# Nanobody variants against ribosomal protein L22 like 1

The target was ribosomal protein L22 like 1 from Amniota.

Target sequence: SLIARQAFKMAPKKDKKPKKSTWKFNLDLTHPVEDGIFDSGNFEQFLREKVKVNGKTGNLGNVVHIERFKNKIIVVSEKQFSKRYLKYLTKKYLKKNNLRDWLRVVASDKETYELRYFQISQDEDESESED

Starting nanobody, numbered sequentially along the chain: ELQLVESGGGLVQAGGSLTVSCAASGRTSSIAIMAWSRQAPGKERELVAGIVGDTYLLAADTVKGRFTISRDNAKNTLYLQMNSLKPEDTAMYYCAALFKITSGGPISDAYWGQGTQVTVSG

Co-folded model of the target and the binder:
């Protein structure tokens, strides 16, 4: 929330350093959340508990911020953080919650993963204009 | 409490057609996905086709254009129309259902029927 962000009152100079020191990635959970098979709040908590900082879990501090907004998870890190690490954690969550049969983690752009249904084909009528 | 009962399997010649059905009874409200999976001898189970929500259809590439999935919501029955059958389609066909998540836990186990055998000869 806004209050929580104000409580962290980070020095503005981190945002004004000339060298990039922030990594930002998104997880788009829209489809499975809207279909009722994915709990984005539970997933957000899983990420908070499992993301390692300096080799230790539960050590996010002011280094990694995880937010949930409109069925998306936004991860912002002040330390080097790879997109592939986020994919790994997401797959781990899907396996733990028996969702691997239904959902895949797919890159939708350079900064975003999306949860898509496994082996999805388009509705045949939906493709009417493909000629 | 959900029960899924498959029927309609049998022996069919290559090139033939067969419809399998899955009747759902008991707690059928709040089903998010209904689907067919199949397992051939010595192979892993694979998702064949499914319906997500009311309108979005799933189908494996191996059956696209040959199999059609449909559902009668009034009867809570899922159908798989299988055309142009090949010996490779021989498998036990299982009906599966996945419930919408309720508060209190993210675990969503699929419910499975006992299966109906489809055997394609020739």
């Amino acid at each position: 929330s806004l209050i929580a962000r104000q409580a962290f009152k980070m020095a503005p100079k981190k945002d004004k350093k000339p060298k990039k020191s922030t990594w930002k990635f998104n997880l788009d959970l829209t489809h499975p959340v809207e279909d009722g098979i994915f709990d984005s709040g539970n997933f957000e908590q899983f990420l908070r508990e499992k993301v390692k900082v300096n080799g230790k879990t539960g050590n996010l501090g002011n280094v990694v911020h995880i937010e949930r907004f409109k069925n998306k998870i936004i991860v912002v890190s002040e330390k080097q953080f790879s997109k592939r690490y986020l994919k790994y954690l997401t797959k781990k969550y899907l396996k733990k919650n028996n969702l691997r049969d239904w959902l895949r983690v797919v890159a939708s752009d350079k900064e975003t993963y999306e949860l898509r249904y496994f082996q999805i084909s388009q509705d045949e009528d939906e493709s009417e204009s493909e000629d | 409490e959900l029960q899924l009962v498959e029927s309609g399997g049998g022996l069919v010649q290559a090139g033939g057609s067969l419809t399998v059905s899955c009747a759902a009874s008991g707690r059928t409200s709040s089903i998010a996905i209904m689907a067919w999976s199949r397992q051939a001898p010595g192979k892993e189970r694979e998702l064949v086709a499914g319906i997500v929500g009311d309108t979005y259809l799933l189908a494996a590439d191996t059956v696209k254009g040959r199999f059609t999935i449909s559902r009668d919501n009034a009867k809570n029955t899922l159908y798989l129309q299988m055309n142009s059958l090949k010996p490779e389609d021989t498998a036990m066909y299982y009906c599966a259902a996945l419930f919408k998540i309720t508060s209190g836990g993210p675990i969503s186990d699929a419910y499975w029927g006992q299966g109906t055998q489809v055997t394609v000869s020739g």

All structures and binding outcomes described here were computed, and none was measured.

## CDR2 beside target D35

In step 1, swapping in V52I+Y56K gave a stronger predicted binder than the starting design. In CDR2, I52 lay against target D35 and Y117, as valine had. Y56 had only grazed target I120 and Q122, whereas K56 formed a salt bridge with target D35. Binder I33 also gained contact with target Y117. The charge pair and the larger aliphatic side chain could each have helped, but their effects were not separated. The double mutant became the incumbent, the design on which further mutations were made.

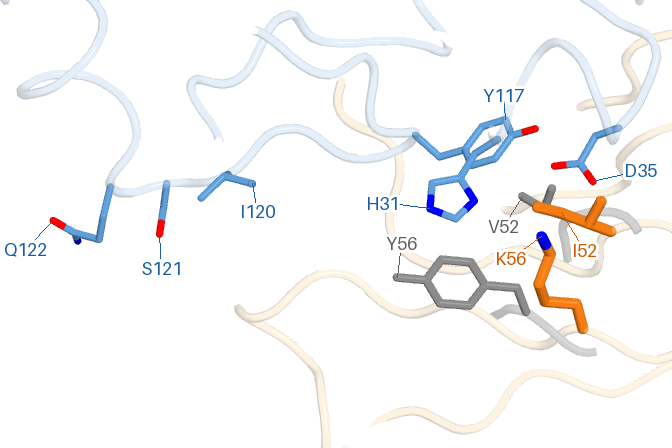
V52I+Y56K is shown near target D35, Y117, I120 and Q122, with old side chains gray, new ones orange and target residues blue. Each close-up shows one of several predicted models, with close polar atoms joined by dashes; the discussion ignores those that don't recur across predictions.

## The surface around target W102 and I37

Step 2, L98N, was predicted to give a far worse binder than the incumbent. L98 in CDR3 had rested against target I37 and W102, and the variant could not be placed reliably on the target. A polar amide was probably a poor substitute for leucine between these two hydrophobic side chains.

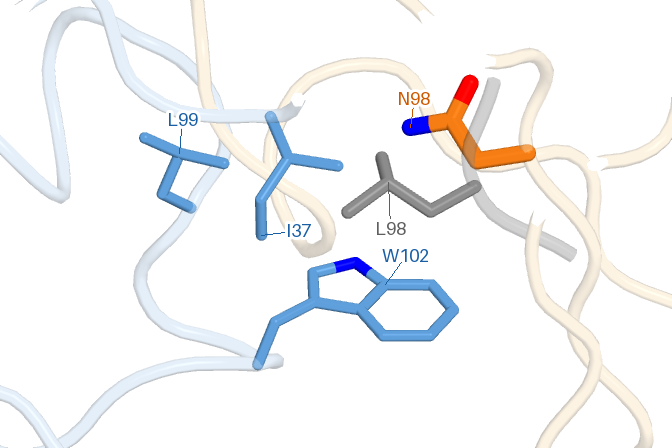
L98N is overlaid on the incumbent's pose beside target I37, L99 and W102.

The A96I variant of step 3 seemed, in the models, to bind about as strongly as the incumbent. Both alanine and isoleucine at this CDR3 position contacted target W102. The site apparently had room for a larger aliphatic group but gained nothing from it, and A96 was retained.

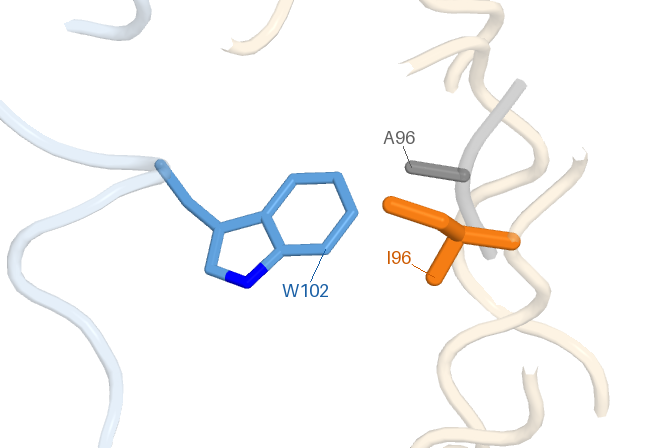
A96I is shown next to target W102.

Step 4 evaluated L58N+I101A, and the result was a far looser predicted binder than the incumbent. L58 in CDR2 had leaned on target Y117. I101 in CDR3 had made a main-chain hydrogen bond with the backbone of target G36 while lying against I37, F38 and D39 in the same target loop. No dependable binding mode emerged for the variant. Both mutations removed hydrophobic surface, so either or both could have caused the loss.

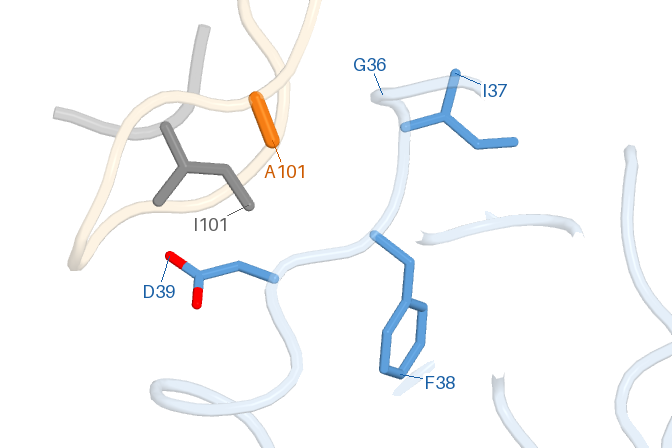
I101A is shown against target G36, I37, F38 and D39.

In the L98I mutant of step 5, predicted binding was roughly preserved. Unlike leucine, I98 missed target I37 and only brushed target W102. The nanobody shifted, bringing its I52 and L57 onto target W102 and its T55 onto target Y117, while its I33 left that tyrosine. The new contacts may have offset those lost. Together with L98N, this suggested that hydrophobic character mattered more here than exact shape. The incumbent kept L98.

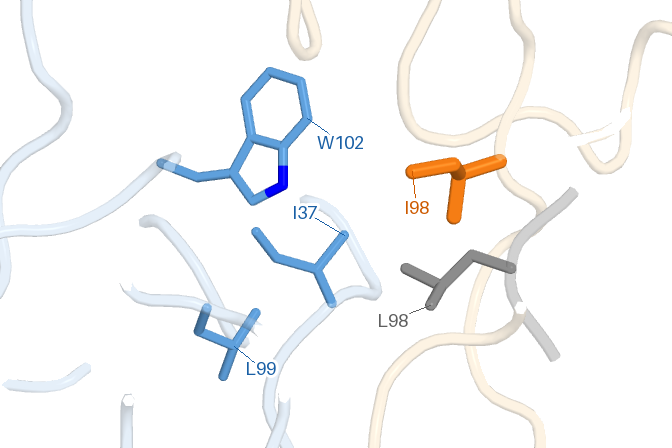
L98I is shown with target I37, L99 and W102.

Once G50P was made in step 6, the binder was expected to grip the target far more loosely than the incumbent. G50 in CDR2 had made no consistent target contact, so lost contacts at that position did not explain why the variant lacked a well-defined pose. Proline restricts the backbone and removes an amide hydrogen, and it may have distorted the local fold.

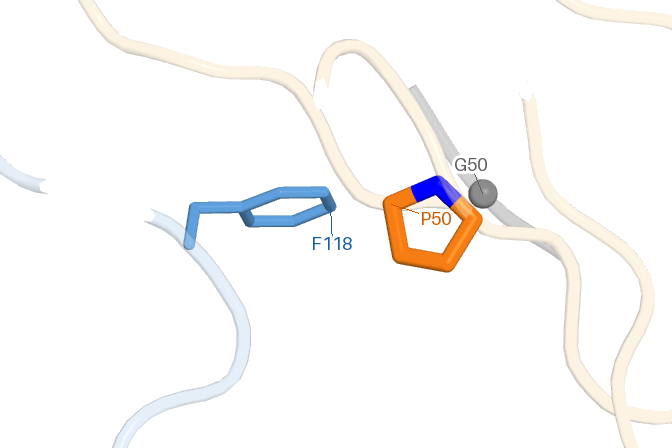
G50P is overlaid on the incumbent's pose near target F118.

With A35R swapped in at step 7, the nanobody ended up a far weaker predicted binder. The methyl group of A35 in CDR1 had sat against target W102, and the arginine variant yielded no trustworthy complex. A long, charged side chain probably could not fit in the space beside the indole ring.

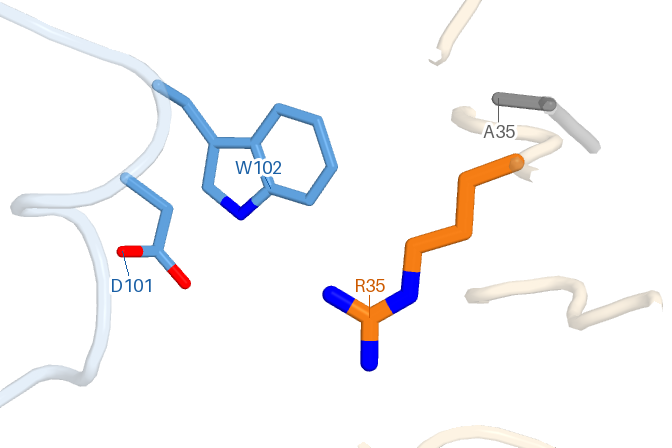
A35R is shown beside target D101 and W102.

Step 8, F99L, was probably neutral for predicted binding. F99 in CDR3 had only skimmed target I37, and L99 made similarly marginal contact with target G36 and I37. The aromatic ring therefore appeared to contribute little to the interface. The mutation was not carried forward.

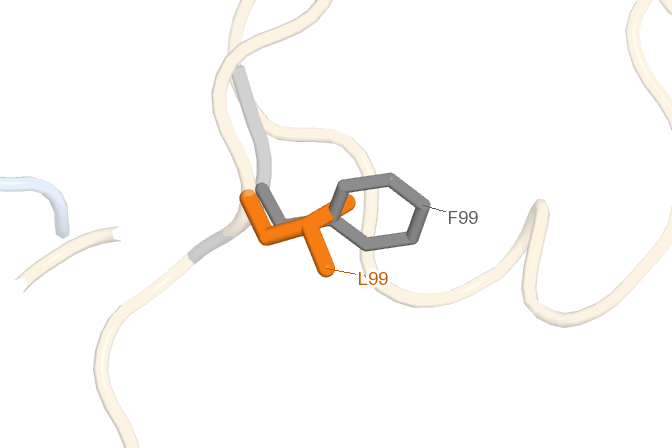
F99L is shown with no target residue close enough to draw.

## Contacts with target Y117 and the D35 to D39 segment

In step 9, the I52W variant appeared in the models to bind far less strongly than the incumbent. I52 had fitted against target D35 and Y117, but with tryptophan the placement of the binder became uncertain. Since valine and isoleucine had both been accommodated, the indole was probably too bulky for this site.

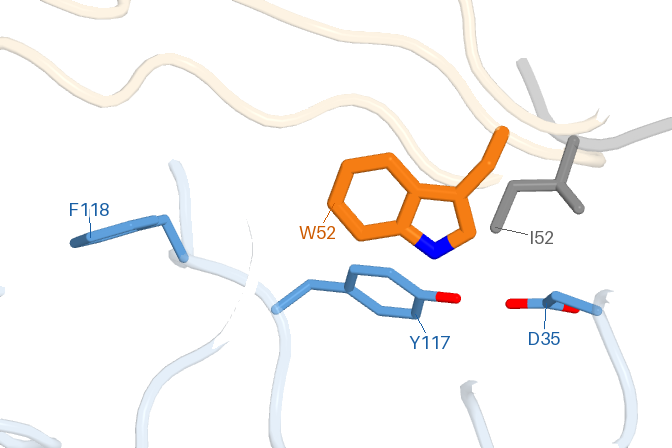
I52W is shown with target D35, Y117 and F118.

The mutation evaluated in step 10 was I33A, and it produced a far looser computed binder than the incumbent. I33 in CDR1 had spanned target W102 and Y117, whereas alanine reached only the tryptophan. This suggested that the position needed enough hydrophobic bulk to cover the surface between the two aromatic rings.

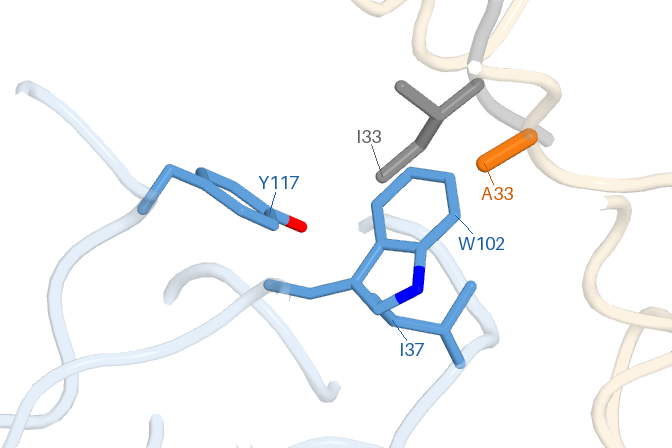
I33A is shown among target I37, W102 and Y117.

In the K56A+A97Y mutant of step 11, predicted binding was greatly diminished. K56 had supplied the salt bridge to target D35, while A97 in CDR3 had made only faint contact with target W102. The variant had no reliable docked arrangement. Loss of the charge pair, crowding by the tyrosine, or both could have been responsible, as neither mutation was examined alone.

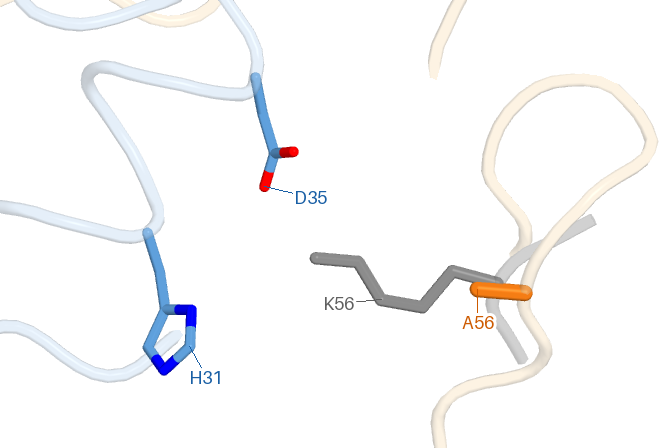
K56A is overlaid on the incumbent's pose near target H31 and D35.

Once F99L+I101A was introduced in step 12, the modelled grip on the target was far looser than the incumbent's. L99 stayed at the fringe of target I37. A101 kept the backbone hydrogen bond to target G36 and its contacts with target I37 and F38, but no longer reached target D39. Binder I33 also lost contact with target Y117. Because F99L alone had been neutral, I101A was the likelier cause, implying that the backbone bond needed the support of a substantial side chain.

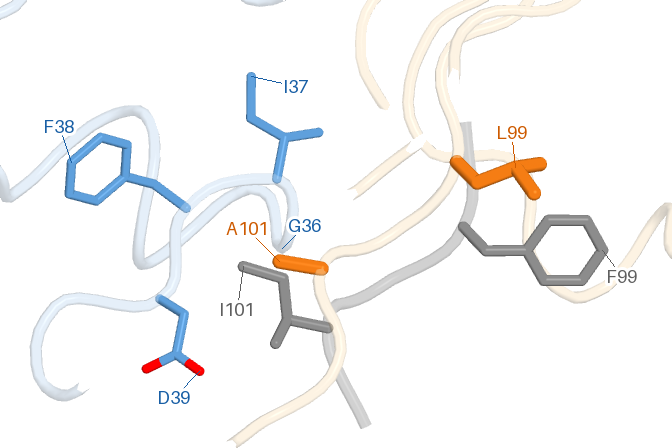
F99L+I101A is shown along target G36, I37, F38 and D39.

## CDR2 beside target F118

Swapping in L57P at step 13 left the nanobody a stronger predicted binder than the incumbent. Neither leucine nor proline at this CDR2 position touched the target consistently, but nearby framework residue A60 gained contact with target F118. The benefit was probably indirect, with proline holding the backbone in a shape that presented A60 to the ring. This variant became the incumbent.

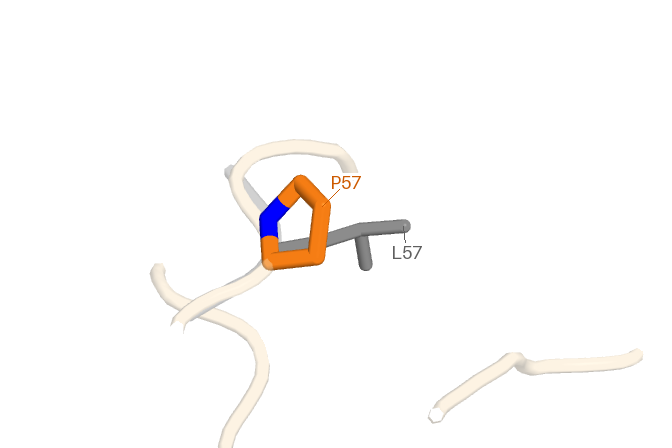
L57P is shown with no target residue within drawing distance.

Step 14, A59Y, was computed to give a worse binder than the new incumbent. Tyrosine, like alanine, made only glancing contact with target F118, and the contact between binder A60 and that residue disappeared. The larger side chain may have displaced this stretch of the binder without adding useful packing, and A59 was retained.

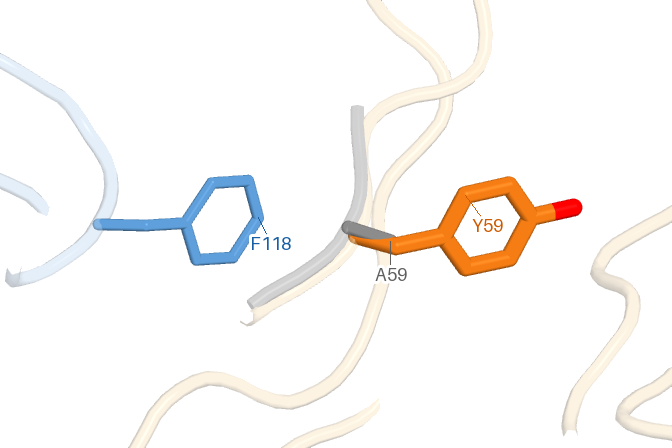
A59Y is shown next to target F118.

## CDR3 beside target N97 to L99

The S108G variant of step 15 seemed, by prediction, to bind more strongly than the incumbent. S108 had lightly touched target I37, whereas G108 lay at the edge of target N97, N98 and L99. Contacts changed along CDR3: binder I107 settled against target N42 and L99, and binder A110 against target W102. In exchange, binder K100 left target G36 and binder P106 left target N42. Glycine's backbone freedom probably let the loop adopt a better-fitting shape, and the variant became the incumbent.

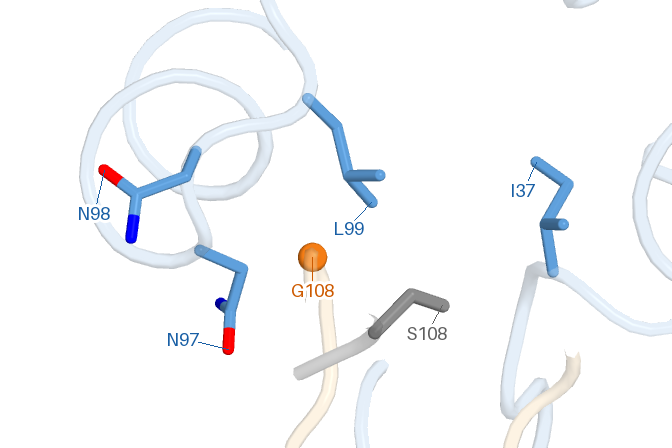
S108G is shown with target I37, N97, N98 and L99.

Step 16 evaluated G108Q, which gave a far looser predicted binder than the incumbent. Glutamine made more direct contact than glycine had, forming a backbone hydrogen bond with target N98 and resting on target L99. However, binder I107 lost its contacts with target N42 and L99, and a salt bridge between framework R45 and target D101 was also lost. Serine and glutamine both ranked below glycine, suggesting that a side chain here interfered with the fit of the surrounding loop. G108 was retained.

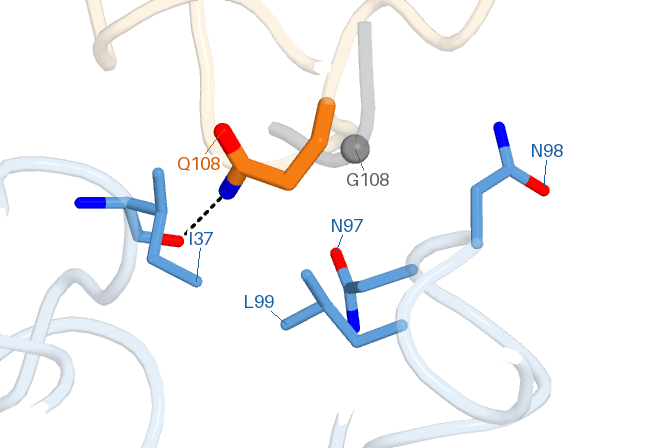
G108Q is shown with target I37, N97, N98 and L99.

## The assembled interface

The best design overall carried V52I+Y56K+L57P+S108G and was predicted to bind far better than the starting nanobody, with a confidently modelled interface.

Final sequence: ELQLVESGGGLVQAGGSLTVSCAASGRTSSIAIMAWSRQAPGKERELVAGIIGDTKPLAADTVKGRFTISRDNAKNTLYLQMNSLKPEDTAMYYCAALFKITSGGPIGDAYWGQGTQVTVSG

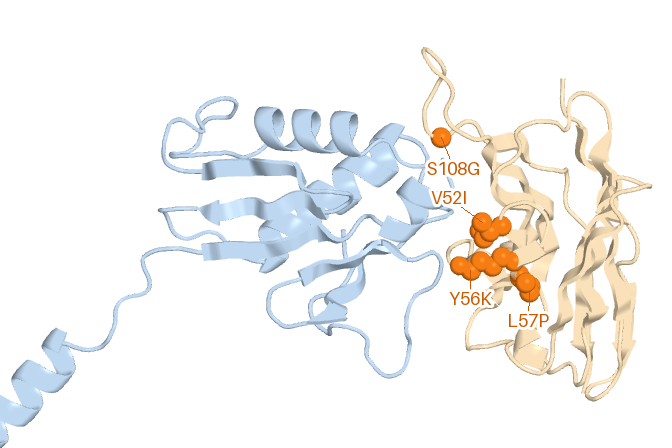
The final complex is shown with the target pale blue, the binder pale orange and the side chains that differ from the start as orange spheres.

The predictions favored a hydrophobic surface around target W102, built from binder I33, L47, A96, L98, A110 and W112. Binder I33, L47, I52, L58 and A60 together covered target Y117 and F118. In CDR3, I101 held the target loop from G36 to D39, and I107 met target N42, N97 and L99. Basic residues suited the acidic edges, where binder R45 paired with target D101. The bridge from binder K56 to target D35 was less certain, since it was never tested alone and was not among the final design's main contacts.

For this target, the models preferred medium-sized aliphatic side chains at binder positions 33, 52, 98 and probably 101, small residues at 35 and 59, glycine at 50 and 108, and proline at 57. They tolerated A96I, L98I and F99L without benefit. The changes they disfavored were trimming the hydrophobic anchors, placing polar or charged groups against target W102, adding bulk at binder positions 35, 59 or 108, and introducing tryptophan at 52 or proline at 50.